# Mutating a minibinder against elongation factor 1-beta

The site on elongation factor 1-beta from a Thermoproteota archaeon poses a mixed chemical problem. It is a β-sheet surface where hydrophobic side chains lie among lysines and glutamates, beside a strand with backbone hydrogen bonds to offer. A partner has to cover the nonpolar parts while accommodating the charges.

Target: MGKVIVVAKVLPSDLSINLENLYQEVKSNLPENIELKGYKIEPVAFGLNSLKLFFAIPDNLEGGTSKIEEFLMKIKGIEQVEIEFISLL

Starting minibinder, 92 residues: GPFDSVVDFIRMVFDYAEKEGYEIKEIEARKVAPGYTLIVDIELSEDGRFYTVRIRVRRRGEEEFRTLEREYRRSELSADAVIRAIEEALNQ

The predicted pose of the binder on its target:
Amino acid sequence: MGKVIVVAKVLPSDLSINLENLYQEVKSNLPENIELKGYKIEPVAFGLNSLKLFFAIPDNLEGGTSKIEEFLMKIKGIEQVEIEFISLL
Amino acid sequence: GPFDSVVDFIRMVFDYAEKEGYEIKEIEARKVAPGYTLIVDIELSEDGRFYTVRIRVRRRGEEEFRTLEREYRRSELSADAVIRAIEEALNQ
């Protein structure tokens, strides 16, 4: 069974949102069959940071990367989700 | 720099594949930075023997992408090889 490695870039809805807390919300609410392999907080512009999340999912997961996007958009405090990088293994 | 996130991704994918016993079939990465656009595409051939690495760079003020394309035997491709190819493309 193959894997898809996905990097999702998350922008918070408000600059006051703590991205470490947002990561913990994501980690605590992971759907079945979606693994969270890591994260990184990176500057985007002066005063604005993004949360980058590294997922691994089965290559036969129904919906593929859309399942990650749908999940993330349900989390309070997330304004924007972009699938930045994909690797098929 | 903005290039760093692509390098981080490349290293992570190669590390994960090695540790977990996967064969990399495809990598797609696109980065838009203030001074350039970088597109990295890596694909394993249908027969599984060769990787094609295509790196496209367009700098601010340029109309067209410059393309660096390399073919590697499967055993020859590494994260470091890909990163060196990216550096070469950015230095052209």

The binder lays its first helix across target Ile5, Val7, Phe54 and Phe85, and pairs its first strand with the target backbone at Ile86 to Leu88. All structures and binding effects here are computed, so however plausible, they remain unmeasured predictions. Each variant is made from and compared with the reference, the best design up to that point. Mutations are always in the binder.

1. M12R replaces a helix methionine that rests on target Phe54. Predicted affinity is lower. The variant cannot be placed reliably on the target, perhaps because a charged guanidinium suits this nonpolar spot poorly.

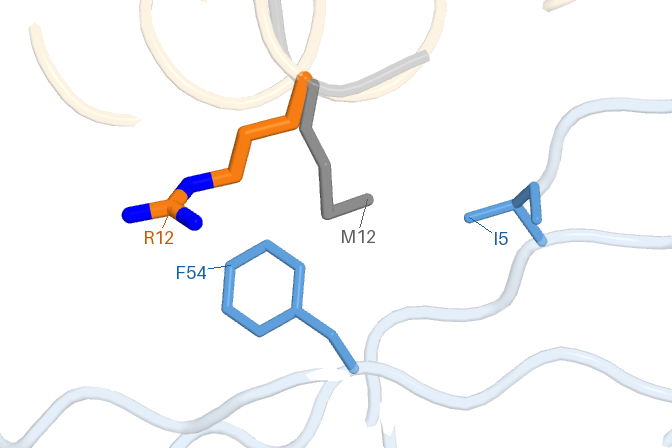
M12R laid onto the earlier design's pose near target Ile5 and Phe54, with the old side chain gray, the new one orange and target residues blue. Dashes in these pictures mark polar contacts in a single prediction; the text follows the consensus of the predictions, so the two can differ.

2. Y16Q removes a helix ring that lies against target Ile5, Lys37 and Leu89. The modelled interface deteriorates, and the binding mode becomes uncertain. A smaller, polar glutamine probably cannot cover the same hydrocarbon surface.

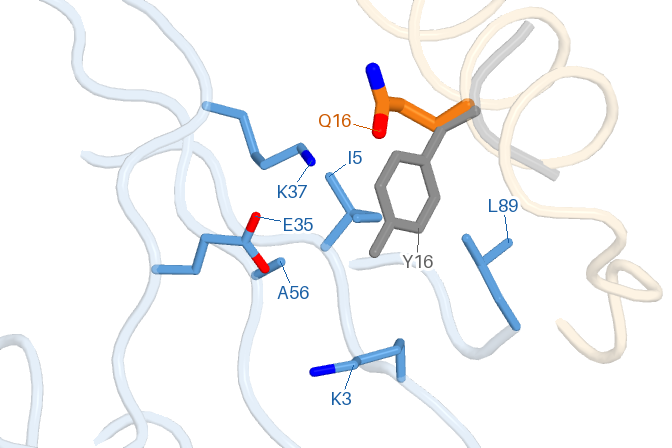
Y16Q with target Lys3, Ile5, Glu35, Lys37, Ala56 and Leu89.

3. Y22E/A29E changes a loop tyrosine touching target Gly2, Lys3 and Leu89, and a strand alanine touching target Phe85. Predicted affinity is far lower, with no dependable pose. Both mutations bring carboxylates to hydrophobic contacts, and either could be responsible.

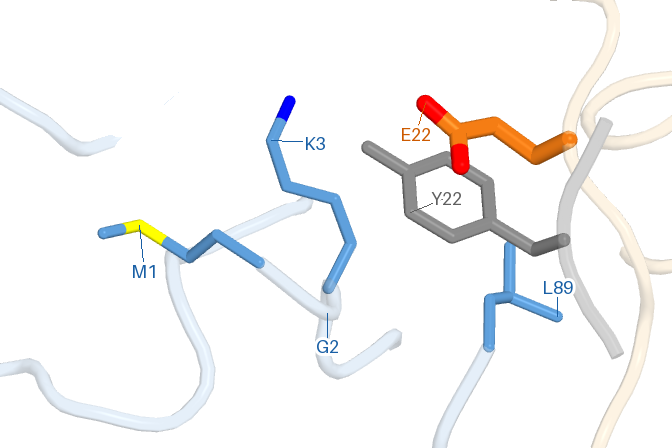
Y22E with target Met1, Gly2, Lys3 and Leu89.

4. V6I enlarges a helix valine that meets target Phe85. The modelled interface is essentially unchanged. Isoleucine meets the same ring, so the added carbon appears tolerated but unproductive. The mutation is not kept.

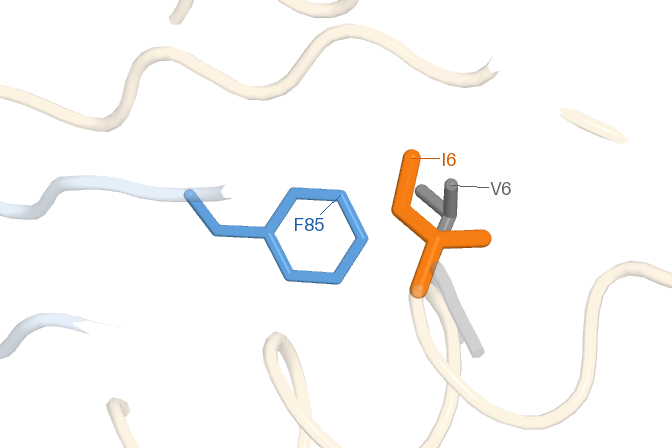
V6I beside target Phe85.

5. K31R alters a strand lysine with no consistent target partner. Predicted affinity stays about level. The arginine sits near the like charge of target Lys52, apparently at little cost, and the reference keeps its lysine.

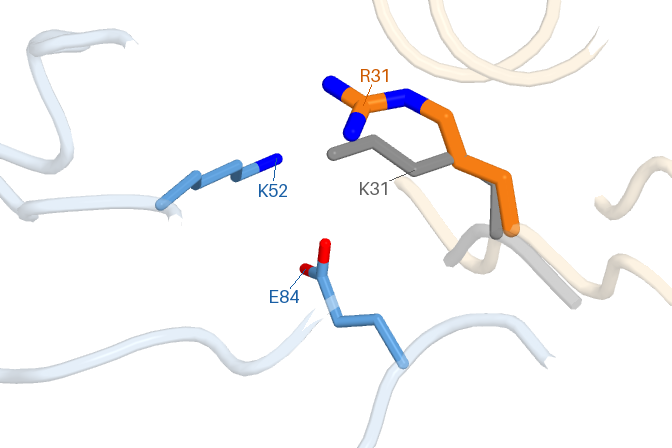
K31R with target Lys52 and Glu84.

6. E23Q neutralizes a loop glutamate that only grazes target Leu88 and Leu89. There is no appreciable change in predicted affinity. Glutamine just brushes Leu89, suggesting that this peripheral charge matters little. The starting design remains the reference.

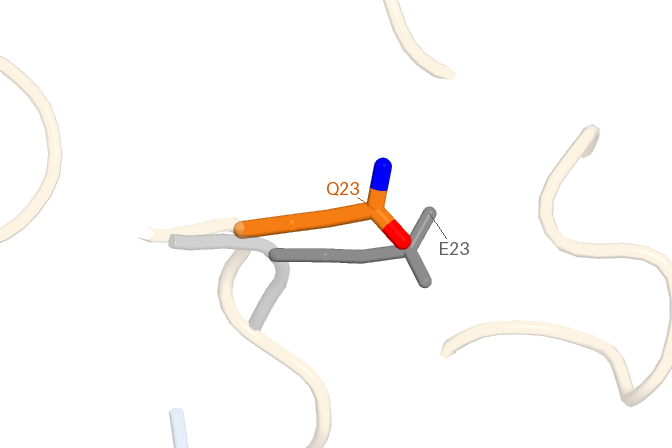
E23Q, with no target residue close enough to be drawn.

7. Y16H/E28D changes the tyrosine on target Ile5, Lys37 and Leu89, and a glutamate whose backbone pairs with target Ile86. The modelled interface deteriorates, leaving the pose in doubt. Histidine is a smaller, more polar ring, and aspartate is a poorer strand former, so both may contribute.

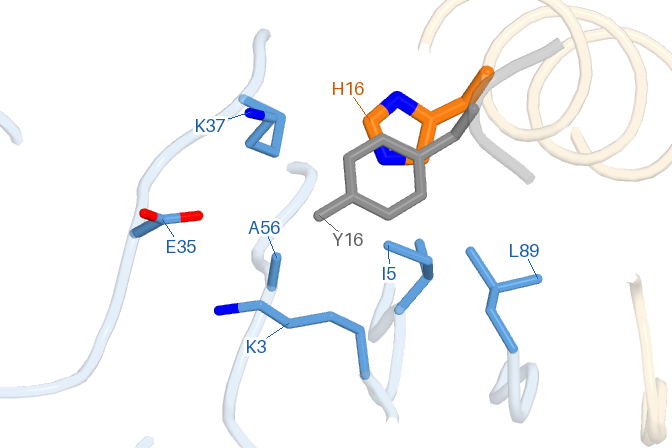
Y16H with target Lys3, Ile5, Glu35, Lys37, Ala56 and Leu89.

8. M12F substitutes an aromatic ring for the methionine on target Phe54. Predicted affinity is higher. Phe12 keeps that contact and reaches target Ile5 and Lys37, while binder Asp8 now also lies against target Lys40. A broad nonpolar side chain seems to fill this spot better than methionine or arginine. This variant becomes the reference.

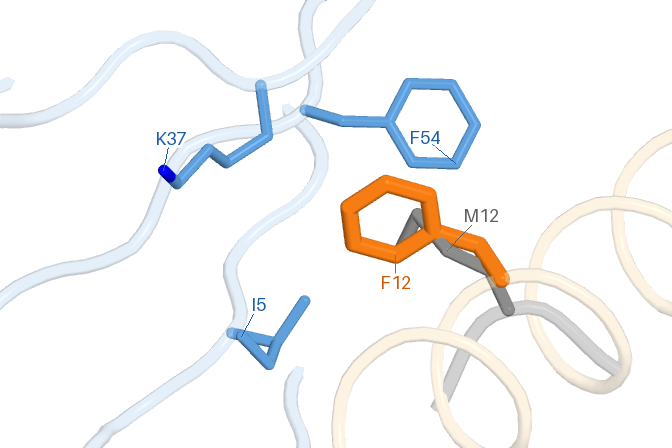
M12F with target Ile5, Lys37 and Phe54.

9. Y22P replaces the loop tyrosine that spans target Gly2, Lys3 and Leu89. The modelled interface deteriorates. Proline reaches only Leu89, and the packing between binder Asp8 and target Lys40 is lost. The shorter reach is a likely cause, though proline may also constrain the loop.

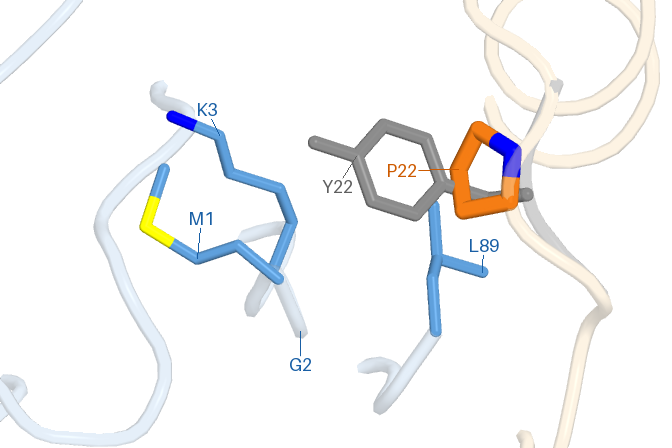
Y22P with target Met1, Gly2, Lys3 and Leu89.

10. L90A trims a leucine in the binder's second helix that has no regular contact with the target. The modelled interface improves. Alanine makes no steady contact either, so the contacts do not explain the gain. The reference now carries M12F/L90A.

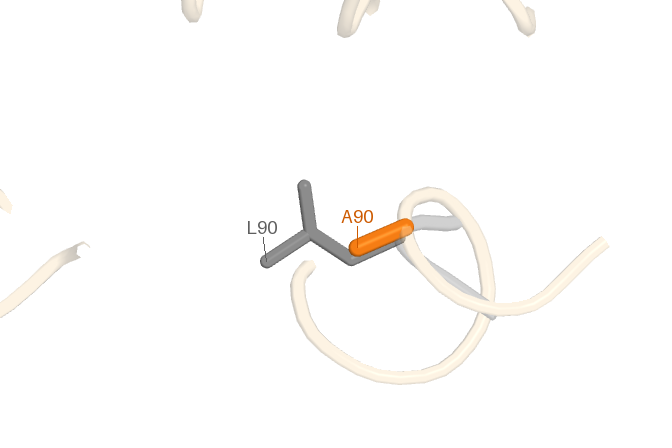
L90A, with no target residue near enough to be shown.

11. F9Y/A29V adds a hydroxyl to the helix ring lying on target Val7, Phe85, Ile86 and Ser87, and enlarges the alanine on target Phe85. Predicted affinity is lower. Tyr9 touches target Ile5, Val7, Phe54 and Phe85 and hydrogen bonds to Ser87, while Val29 stays on Phe85. However, binder Glu26 loses its backbone hydrogen bond with target Ser87, and binder Ser5 leaves Phe85. Added bulk at either position may disturb the fit.

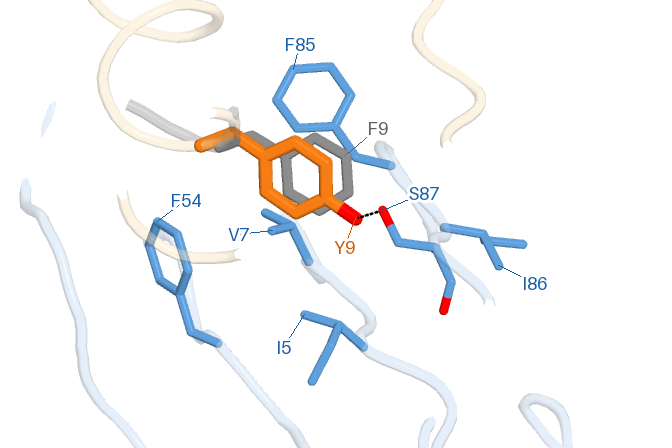
F9Y with target Ile5, Val7, Phe54, Phe85, Ile86 and Ser87.

12. Y16M puts a flexible hydrophobic chain in place of the ring on target Ile5, Lys37 and Leu89. The modelled interface deteriorates sharply. Methionine keeps Ile5 and Lys37 but misses Leu89; binder Val13 also loses target Ile5, and binder Tyr22 loses target Gly2. A new salt bridge from binder Glu20 to target Lys37 does not compensate. As with glutamine and histidine, the likely shortfall is the breadth of the tyrosine ring.

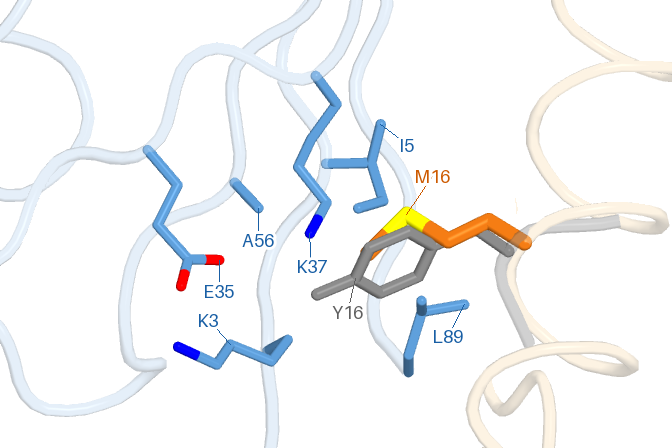
Y16M with target Lys3, Ile5, Glu35, Lys37, Ala56 and Leu89.

13. Y22I/R30I changes the tyrosine on target Gly2, Lys3 and Leu89, and a strand arginine that skims target Glu84 and Phe85. Predicted affinity is much lower. Ile22 retains Lys3 and Leu89, and Ile30 only brushes Phe85. Binder Val13 shifts from target Ser87 to Leu89, and the backbone hydrogen bond between binder Lys25 and target Leu88 disappears. Frayed strand pairing could explain the drop, but neither mutation can be singled out.

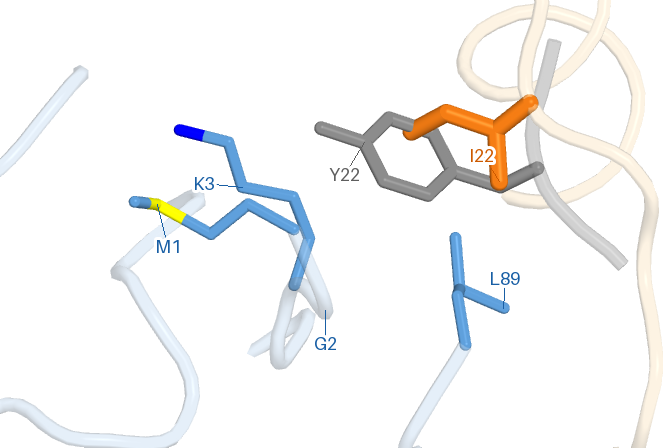
Y22I with target Met1, Gly2, Lys3 and Leu89.

14. F9S/I27L removes the ring on target Val7, Phe85, Ile86 and Ser87, and reshapes a strand isoleucine in marginal contact with target Ile86 and Ser87. Predicted affinity is higher. Ser9 hydrogen bonds to target Lys52 and touches Phe85, while Leu27 settles on Phe85 and Ser87. Binder Ser5 trades target Phe85 for hydrogen bonds to Glu42 and Lys52, and binder Phe12 and Val13 lose target Ile5. The helix seems to reseat toward the charged residues, with leucine perhaps covering some of the vacated surface. The credit cannot be divided, and both mutations join the reference.

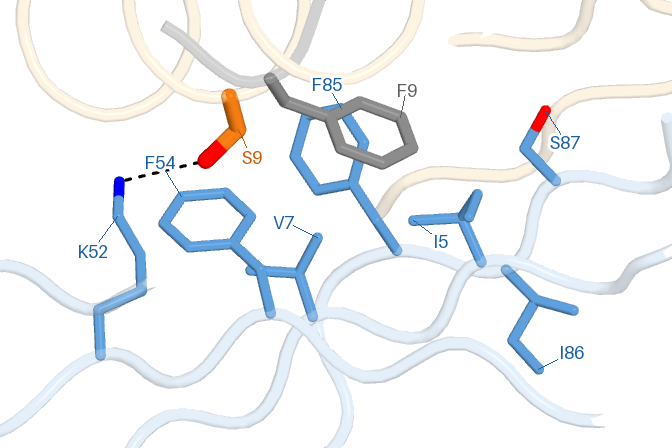
F9S with target Ile5, Val7, Lys52, Phe54, Phe85, Ile86 and Ser87.

15. K31T shortens a lysine that, in the present reference, forms a salt bridge with target Glu84 and lies near target Lys9. The modelled interface deteriorates. Threonine finds no lasting partner, so the bridge was probably worth more than the nearby repulsion cost. The earlier, neutral change to arginine kept the positive charge.

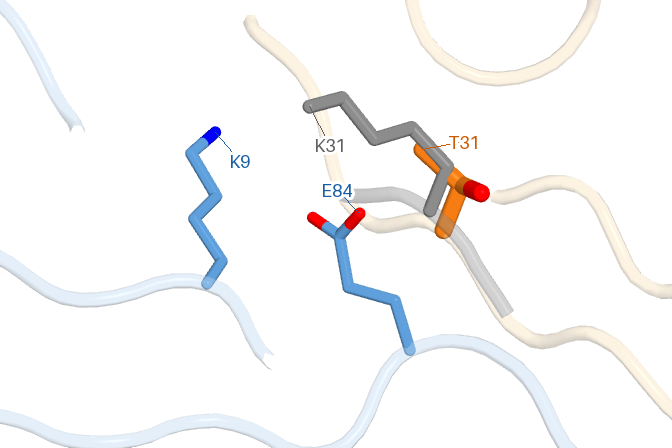
K31T with target Lys9 and Glu84.

16. I10K introduces a charge where a helix isoleucine now contacts target Phe85. Predicted affinity is far lower, and no trustworthy pose emerges. Burying an ammonium group here is probably costly, and the binder's own packing may suffer too.

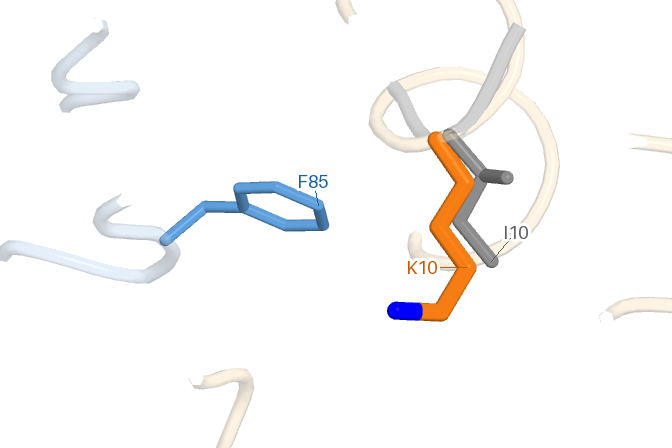
I10K beside target Phe85.

17. D8K/S9A reverses the charge of an aspartate bridged to target Lys40 and near Glu42, and removes the serine hydroxyl bonded to target Lys52. The modelled interface deteriorates greatly. Binder Lys8 now lies against the like charge of target Lys40, and Ala9 keeps only target Phe85. Binder Ser5 loses its backbone bond to target Lys52, and binder Ile10 leaves Phe85. Binder Phe12 and Val13 regain target Ile5, but this apparently cannot replace the polar contacts. Either mutation may dominate.

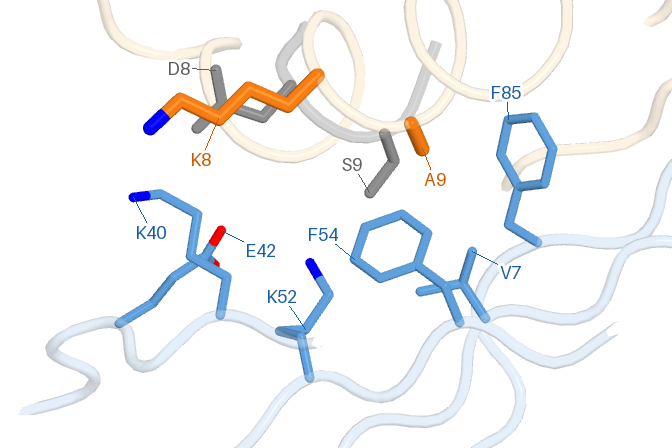
D8K and S9A with target Val7, Lys40, Glu42, Lys52, Phe54 and Phe85.

18. A17E extends a helix alanine that lightly touches target Leu89. Predicted affinity is much lower. The glutamate hydrogen bonds to target Ser87 and rests on Leu89, but one bond is unlikely to repay stripping water from a carboxylate in these hydrophobic surroundings.

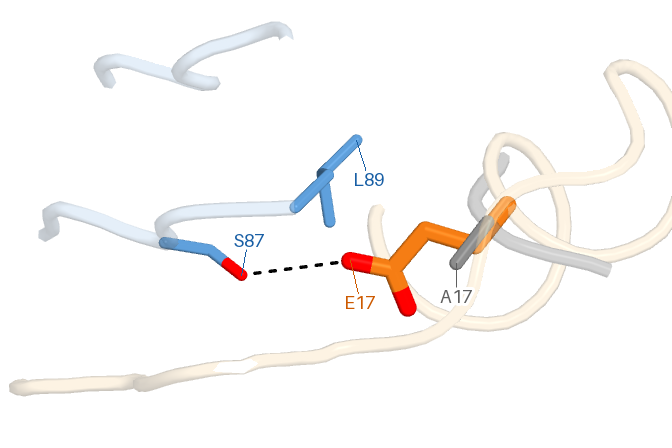
A17E with target Ser87 and Leu89.

The best design is variant 14, carrying F9S/M12F/I27L/L90A. Its predicted affinity is far higher than that of the starting design, and its interface is modelled with confidence.

Final sequence: GPFDSVVDSIRFVFDYAEKEGYEIKELEARKVAPGYTLIVDIELSEDGRFYTVRIRVRRRGEEEFRTLEREYRRSELSADAVIRAIEEAANQ

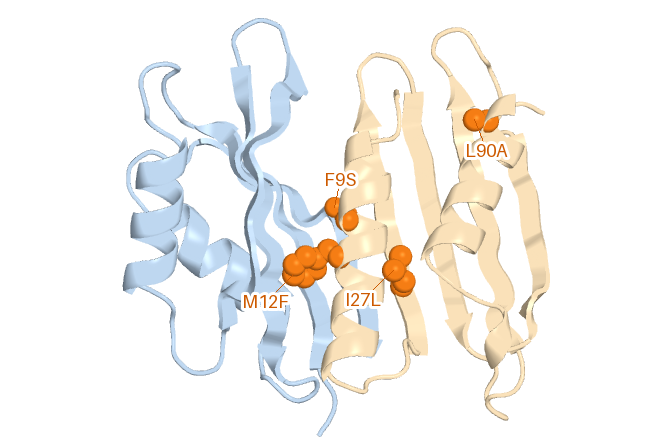
The whole final complex, with the target pale blue, the binder pale orange and side chains that differ from the start as orange spheres.

The predictions favor a binder that pairs its strand, from Lys25 to Arg30, with the target backbone from Glu84 to Leu88, and covers the adjoining sheet with nonpolar side chains. Broad aromatics suit three binder positions: Phe12 on target Phe54 and Lys37, Tyr16 on target Ile5, Lys37 and Leu89, and Tyr22 on target Lys3 and Leu89. Binder Ile10, Leu27 and Ala29 supply aliphatic cover for target Phe85. At position 9, a small serine is favored when accompanied by Leu27.

Around this patch, the predictions favor matched polar groups: binder Asp8 opposite target Lys40, binder Ser5 and Ser9 toward target Lys52, and binder Lys31 opposite target Glu84. They disfavor charges at binder positions 10, 12 and 17, smaller replacements for either tyrosine, and new contacts gained at the expense of strand pairing.